# Side-chain replacements in a minibinder against a Dictyostelium lysozyme

The target was probable T4-type lysozyme 2 from *Dictyostelium discoideum*. Its binding site was mostly helical, with a short strand and adjoining loops, and mixed charged side chains with small hydrophobic patches.

Target sequence: MVSSLKDMLKYDEGEKLEMYKDTEGNYTIGIGHLITKNKDKNEAIKILEGEIGHTVKLNSKKEPEISSSESESLFEKDKSVAINSIENSSTLSTIYNNLDSNRKMALANMVFQMGASNVSKFKKSLKLIEEKKWAEAAIELKNSTWNTQTPKRSNRVISVFETGTLKEYK

Starting 71-residue minibinder: MTEEEEFLEVIKEVKNPVLRKGFELMVKAAFSYDDKSYQDRVAYRIYAMLIFDEASRLVGEKFKELIKRRQ

Structure prediction before any mutation:
Amino acid sequence: MVSSLKDMLKYDEGEKLEMYKDTEGNYTIGIGHLITKNKDKNEAIKILEGEIGHTVKLNSKKEPEISSSESESLFEKDKSVAINSIENSSTLSTIYNNLDSNRKMALANMVFQMGASNVSKFKKSLKLIEEKKWAEAAIELKNSTWNTQTPKRSNRVISVFETGTLKEYK
Amino acid sequence: MTEEEEFLEVIKEVKNPVLRKGFELMVKAAFSYDDKSYQDRVAYRIYAMLIFDEASRLVGEKFKELIKRRQ
Repeated sequence: MVSSLKDMLKYDEGEKLEMYKDTEGNYTIGIGHLITKNKDKNEAIKILEGEIGHTVKLNSKKEPEISSSESESLFEKDKSVAINSIENSSTLSTIYNNLDSNRKMALANMVFQMGASNVSKFKKSLKLIEEKKWAEAAIELKNSTWNTQTPKRSNRVISVFETGTLKEYK
Repeated sequence: MTEEEEFLEVIKEVKNPVLRKGFELMVKAAFSYDDKSYQDRVAYRIYAMLIFDEASRLVGEKFKELIKRRQ
């Protein structure tokens, strides 16, 4: 059973220790760690080298690889980014701090996926969440490009807002 | 000075050249896109990395001030 933001995000993002391009062509590694939107692989490698503090190893397929501990370190920084951006957001901080722990994780999950600025644009949904109108919030959250583009993931996250439980996460 | 240039000026104060180059590339990539959410996430990531390194903590505080001006 998932009980932490880390486990929730590993479920949603997976973990891959070899660098790859996502469906948008962006270099990604670890637990959904977006290295850069720059399409230049050599620049992506240089960014990754700065992030892990040493030369990036290439595997036999000439793809950058990181260790499990390096993947963990990138994730902890990405979690810190998500939480810091929520706490510094005039729109999100009060809402977040008044949520129960499971719904805090759901909001942090959204921020991890798309950033605090984009999550702040869900004005109707955020008002319903603030008012704790869970069923209405779930309906409004589904009326989004987010839900259209990533329906399986977003439906799991929306279920947490609707039910207050992580039942869709094994 | 552009917003990108302001971030890059603060990054010049990072003493570790591998880290400084990585941050430079991160900022340039982020500001090549008209995507505020992406730009903000990159800026917060650099901030997080700066505060984990005690030698660059003061640089991190300067970086945080630039982030606040975007909010």

The binder met the site through helix 2, helix 3 and the loop between them. Each mutant was made from the best design so far, called the baseline, and compared with it. All structures and binding outcomes were computed, and none was measured.

## Y33S+R41M

Y33S+R41M increased predicted affinity relative to the starting design. In the binder's loop, Tyr33 had rested against target Lys37 and hydrogen-bonded to its backbone; Ser33 made no lasting contact. On helix 3, Arg41 had met target Met114 and Gly115, whereas Met41 grazed target Leu34 and Val81. An uncharged side chain may have suited these hydrophobic neighbours, but the contacts did not explain the gain, and neither replacement was tested alone. This mutant became the baseline.

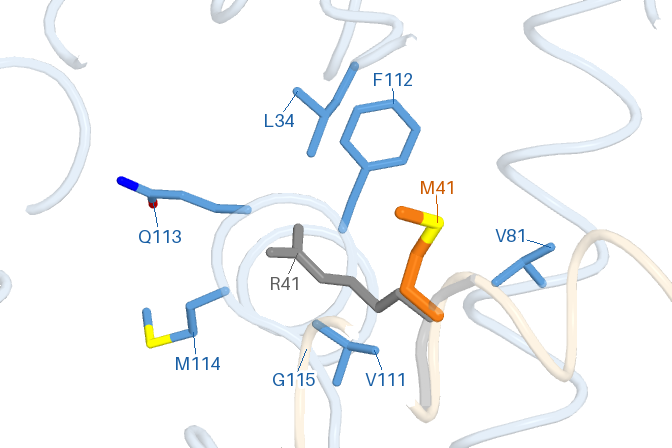
R41M, with the old side chain gray, the new one orange and target residues, including Leu34, Val81 and Met114, blue. Throughout, dashed lines are the polar contacts of just the one model drawn; the description keeps to bonds found in a majority of the models.

## V18Y+G22M+S37T+Y44M

V18Y+G22M+S37T+Y44M seemed to hurt predicted binding severely and was discarded. Binder Val18 and Gly22 had faced target Glu49 and Ile47, respectively; binder Ser37 had hydrogen-bonded to target Met114 and Asn118, and binder Tyr44 had covered target Val81, Asn84 and Ser85. The mutant could not be placed reliably, so crowding by the larger helix 2 residues remained only a possibility.

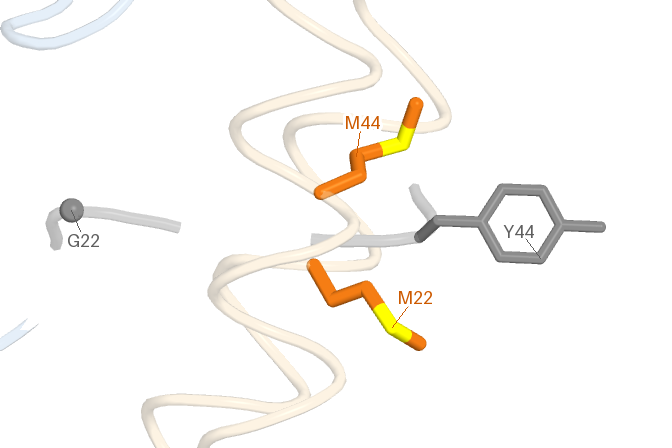
Y44M and G22M, with the baseline superposed on the mutant.

## V18N+G22W+S37V+R45L

After V18N+G22W+S37V+R45L, modelled binding deteriorated sharply, and the baseline stood. No dependable binding mode emerged. Arg45, on binder helix 3, had formed salt bridges with target Glu51 and Asp78 and hydrogen bonds with target His33 and Leu34. A leucine side chain could supply none of these, although the other replacements may have shared the blame.

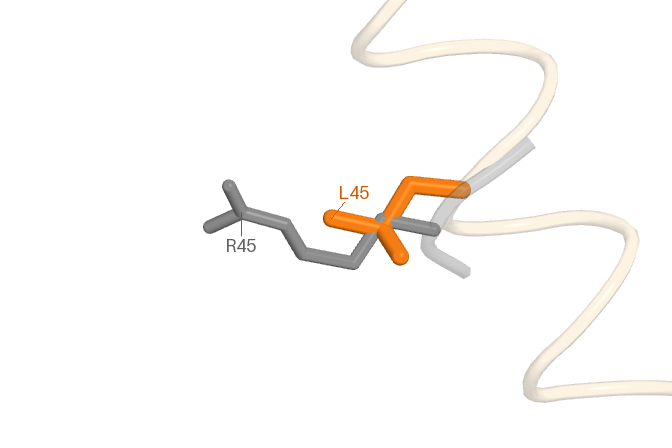
R45L, with the baseline superposed on the mutant.

## V18Y+D35Y+D40N+Y44L

With V18Y+D35Y+D40N+Y44L installed, the binder was predicted to be far inferior and was set aside. The replacements removed two binder carboxylates: Asp35, salt-bridged to target Lys37, and Asp40, which brushed target Ser117. They also altered the side chains facing target Glu49 and Val81. Losing the salt bridge plausibly contributed, but the mutant's placement was too uncertain to interpret.

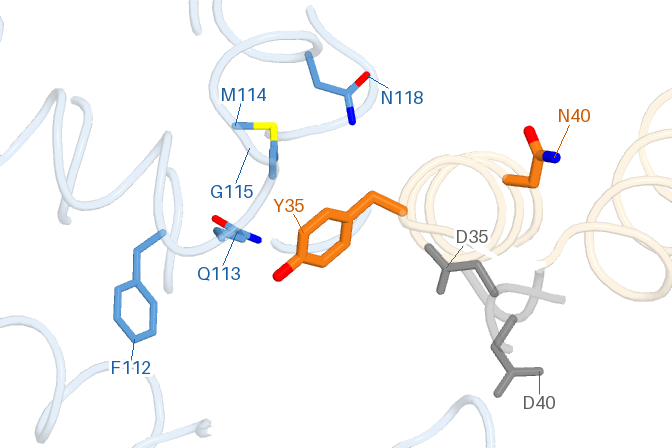
D35Y and D40N in superposition, with target Phe112 to Gly115 and Asn118.

## L25V

With L25V, computed affinity fell steeply, so leucine was retained. Leu25, on binder helix 2, had lain against target Glu43, Lys46 and Ile47; the shorter valine no longer reached Lys46. Binder Arg45 also lost its hydrogen bond to target His33, although others formed. Valine's β-branched shape may have fitted this helical position poorly.

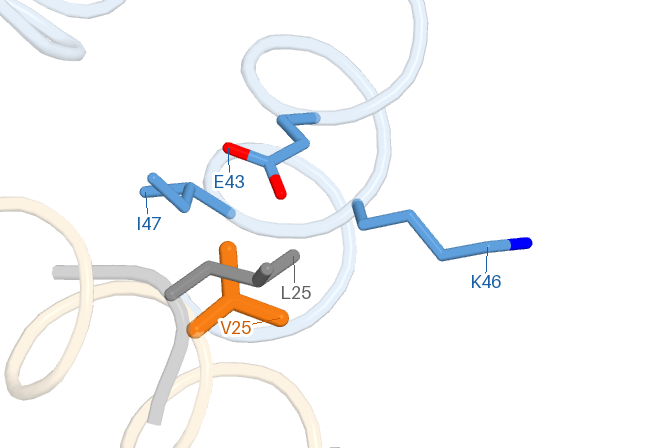
L25V with target Glu43, Lys46 and Ile47.

## S37H+Y38A+M41Y+Y44T

S37H+Y38A+M41Y+Y44T greatly decreased predicted affinity relative to the baseline, which was kept. All four replacements lay on binder helix 3, where Tyr38 had nestled against target Leu34 and Lys37 and hydrogen-bonded to the Lys37 backbone. Shrinking two interface tyrosines while enlarging positions 37 and 41 probably spoiled the fit, but no credible complex was available to confirm this.

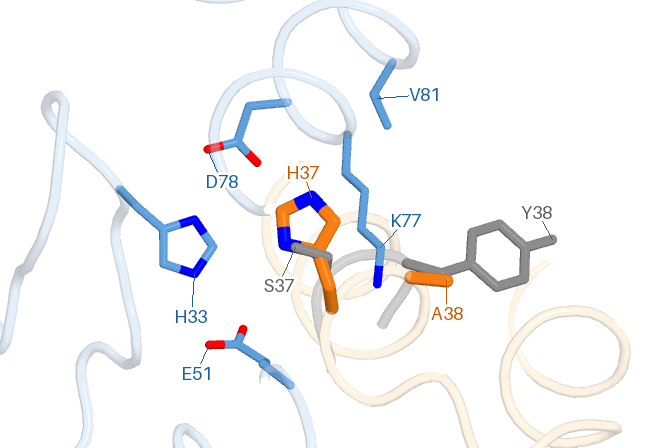
S37H and Y38A in superposition, with target His33, Glu51, Lys77, Asp78 and Val81.

## V18K

V18K seemed to help predicted binding and was carried forward. On binder helix 2, Val18 had touched target Glu49, whereas the longer lysine lay against target His54. Its reach, or its positive charge near Glu49, may have been favorable, although no salt bridge appeared.

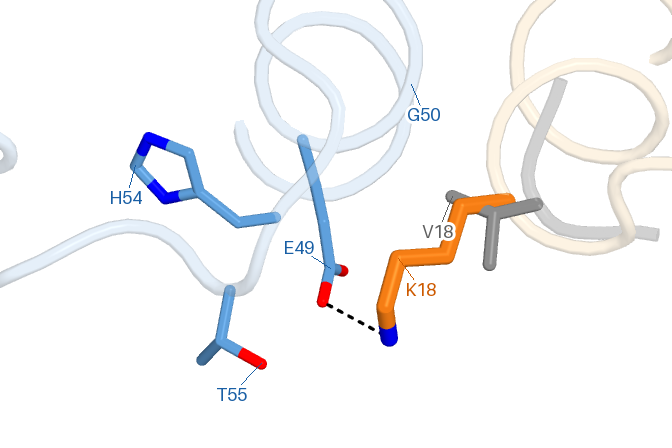
V18K with target Glu49, Gly50, His54 and Thr55.

## L25A+Y44W

After L25A+Y44W, modelled binding remained comparable, and the baseline was unchanged. Binder Ala25 kept only the contact with target Ile47. Binder Trp44 covered target Val81, Asn84, Ser85 and Asn88, as tyrosine had, but without the hydrogen bond to Asn88. The replacements could have been individually neutral or could have offset each other.

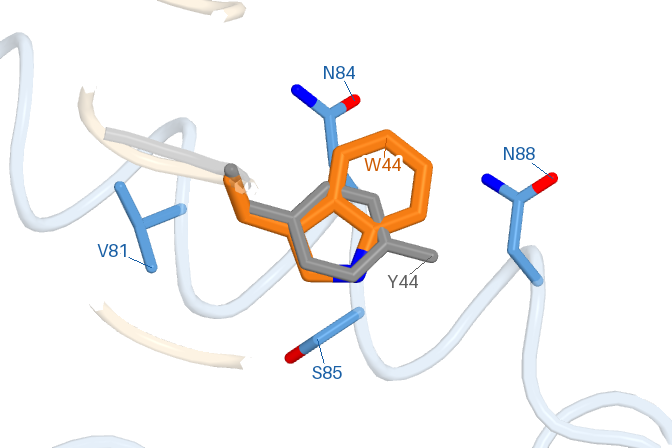
Y44W with target Val81, Asn84, Ser85 and Asn88.

## K18E

With K18E installed, the binder was expected to be much weaker, and lysine stayed. The contact with target His54 disappeared, and binder Glu18 sat close to target Glu49. Repulsion between the carboxylates was the likely cause, consistent with neutral valine and positive lysine both faring better.

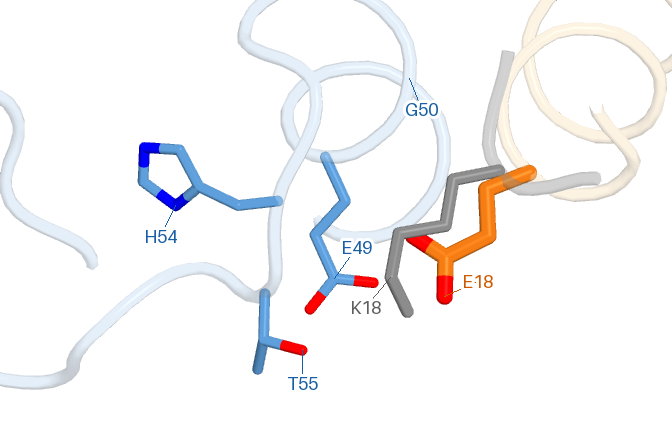
K18E with target Glu49, Gly50, His54 and Thr55.

## L25W

With L25W, predicted affinity dropped substantially, and the mutant was rejected. Binder Trp25 touched target Lys46 but lost Glu43 and Ile47. Farther away, binder Lys18 left target His54, and binder Ser37 lost its hydrogen bond to target Met114. The bulky ring apparently shifted the interface instead of filling leucine's place.

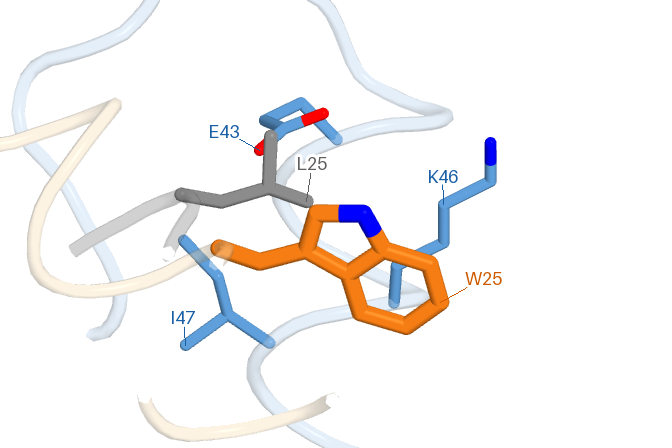
L25W with target Glu43, Lys46 and Ile47.

## Y38Q

Y38Q strongly decreased computed affinity relative to the baseline and was not adopted. This replacement alone left the binder without a well-defined position on the target. Glutamine can hydrogen-bond but lacks a ring, suggesting that the shape and reach of tyrosine against target Leu34 and Lys37 anchored helix 3.

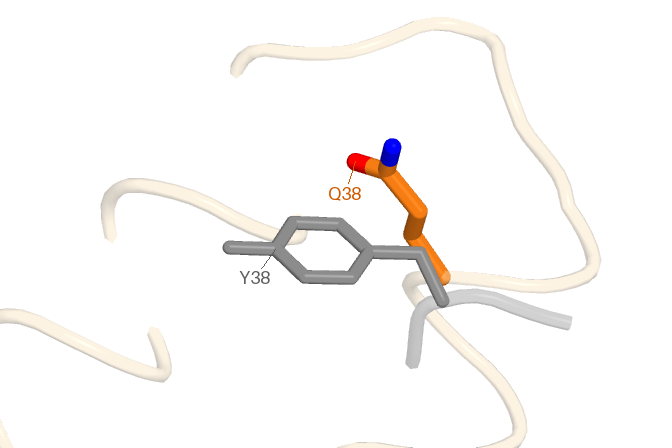
Y38Q, with the baseline superposed on the mutant.

## F52W

F52W seemed not to matter for predicted binding, so phenylalanine remained. At this position on binder helix 3, either ring leaned on target Lys77, presumably along its aliphatic stem. The larger ring found no additional partner.

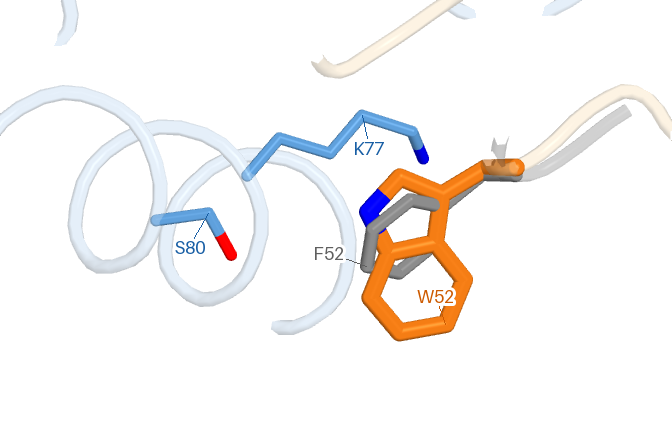
F52W with target Lys77 and Ser80.

## K18I+L19R+Y44W+A48I

After K18I+L19R+Y44W+A48I, modelled binding improved greatly, and all four replacements entered the baseline. On binder helix 3, Ala48 had only skimmed target Lys77 and Ser80; Ile48 pressed against both, plus Val81 and Asn84. Binder Trp44 covered target Asn84, Ser85 and Asn88, giving up Val81 and the Asn88 hydrogen bond.

On binder helix 2, Ile18 touched both Glu49 and His54 of the target, while binder Arg19, like leucine before it, stayed peripheral near target Gly50. Filling spare room at position 48 with a hydrophobic side chain was a plausible source of the gain, but no mutant isolated it.

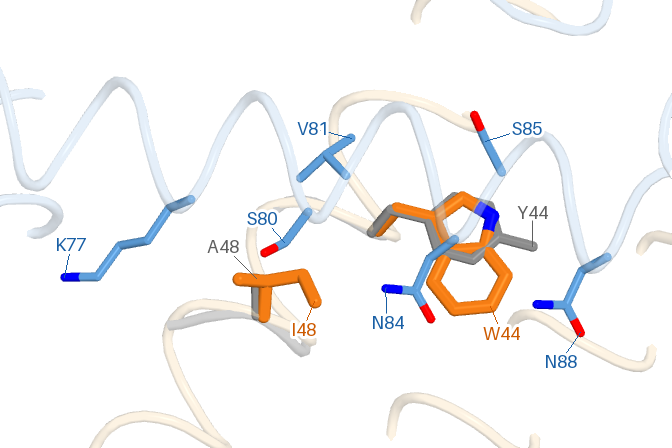
Y44W and A48I with target Lys77, Ser80, Val81, Asn84, Ser85 and Asn88.

## L25A+M26A+K64L+E65A

With L25A+M26A+K64L+E65A installed, the binder was predicted to be about equivalent and was not taken forward. Binder Ala25 and Ala26 both still touched target Ile47, and the helix 4 positions, 64 and 65, stayed outside the interface. New hydrogen bonds from binder Arg19 to the target backbone at Gly50 and Glu51 may have offset losses around binder Tyr38 and Arg45. Alanine was again tolerated at position 25 in combination, so shorter reach alone did not explain the valine result.

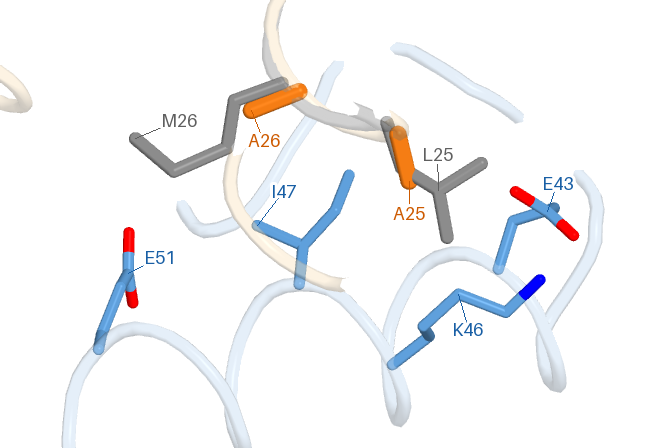
L25A and M26A with target Glu43, Lys46, Ile47 and Glu51.

## K21D+F52H

With K21D+F52H, computed affinity stayed roughly where it was, and the baseline held. Position 21 on binder helix 2 made no persistent contact with either charge. Binder His52 preserved the contact with target Lys77, suggesting that various flat rings could serve there.

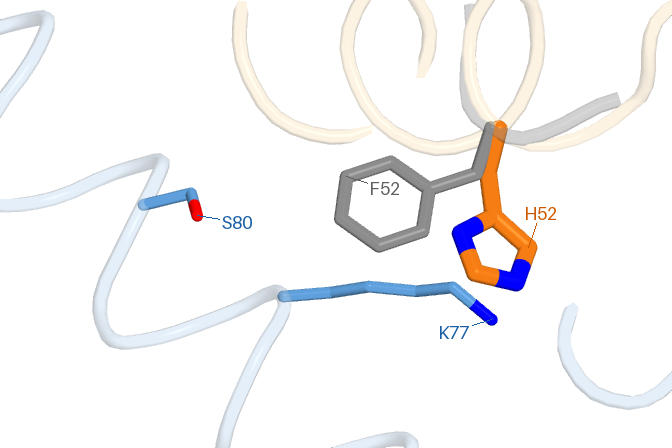
F52H with target Lys77 and Ser80.

## L25W+Y38V+W44N+R45D

L25W+Y38V+W44N+R45D drastically decreased predicted affinity relative to the baseline and was discarded. No trustworthy complex was obtained. The mutant repeated the unfavorable binder Trp25, removed two interface rings and reversed the charge that had paired with target Glu51 and Asp78. Any of these could have contributed.

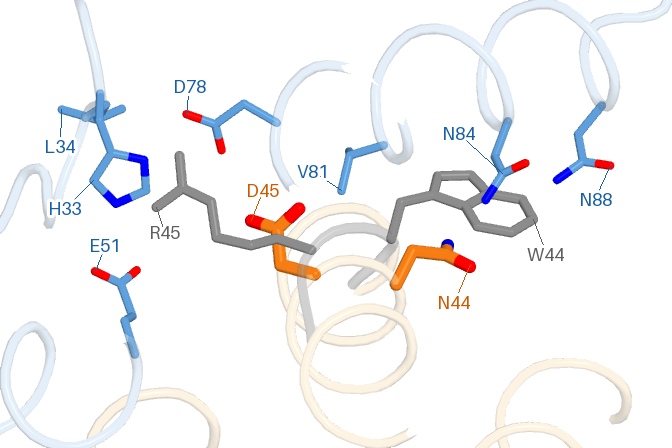
R45D and W44N in superposition, with target residues including His33, Glu51, Asp78 and Asn84.

## Final design and target preferences

The best design carried V18I+L19R+Y33S+R41M+Y44W+A48I. Its interface was modelled with confidence, and it was predicted to bind far better than the starting design.

Final sequence: MTEEEEFLEVIKEVKNPIRRKGFELMVKAAFSSDDKSYQDMVAWRIYIMLIFDEASRLVGEKFKELIKRRQ

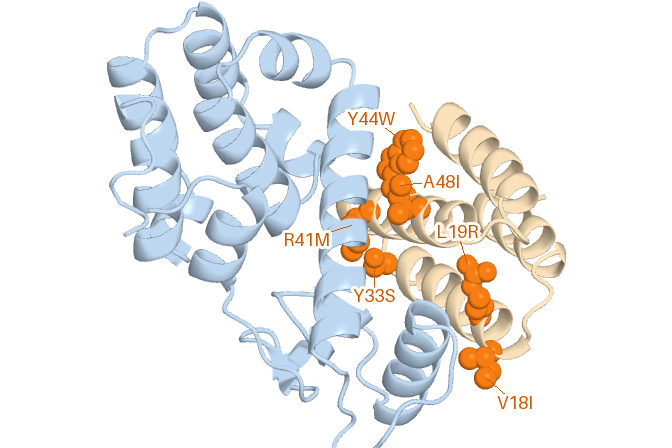
The final complex, with the target pale blue, the binder pale orange and side chains that differ from the start as orange spheres.

The predictions favored an interface centred on binder helix 3. Tyr38, against target Leu34 and Lys37, had direct support from a single replacement. Contacts and combined replacements pointed to positive binder Arg45 between target Glu51 and Asp78, hydrophobic binder Ile48 against target Val81, and tyrosine or tryptophan at binder position 44. Binder Asp35 and Ser37 supplied polar links to target Lys37 and Met114, while binder position 52 accepted phenylalanine, tryptophan or histidine.

On binder helix 2, the predictions favored lysine or, in combination, isoleucine at position 18, and leucine at 25, where alanine was tolerated alongside other replacements. They disfavored negative charge beside target Glu49, valine or tryptophan at binder position 25, loss of the binder's Tyr38 ring, and combinations that removed its Asp35 or Arg45 salt bridges.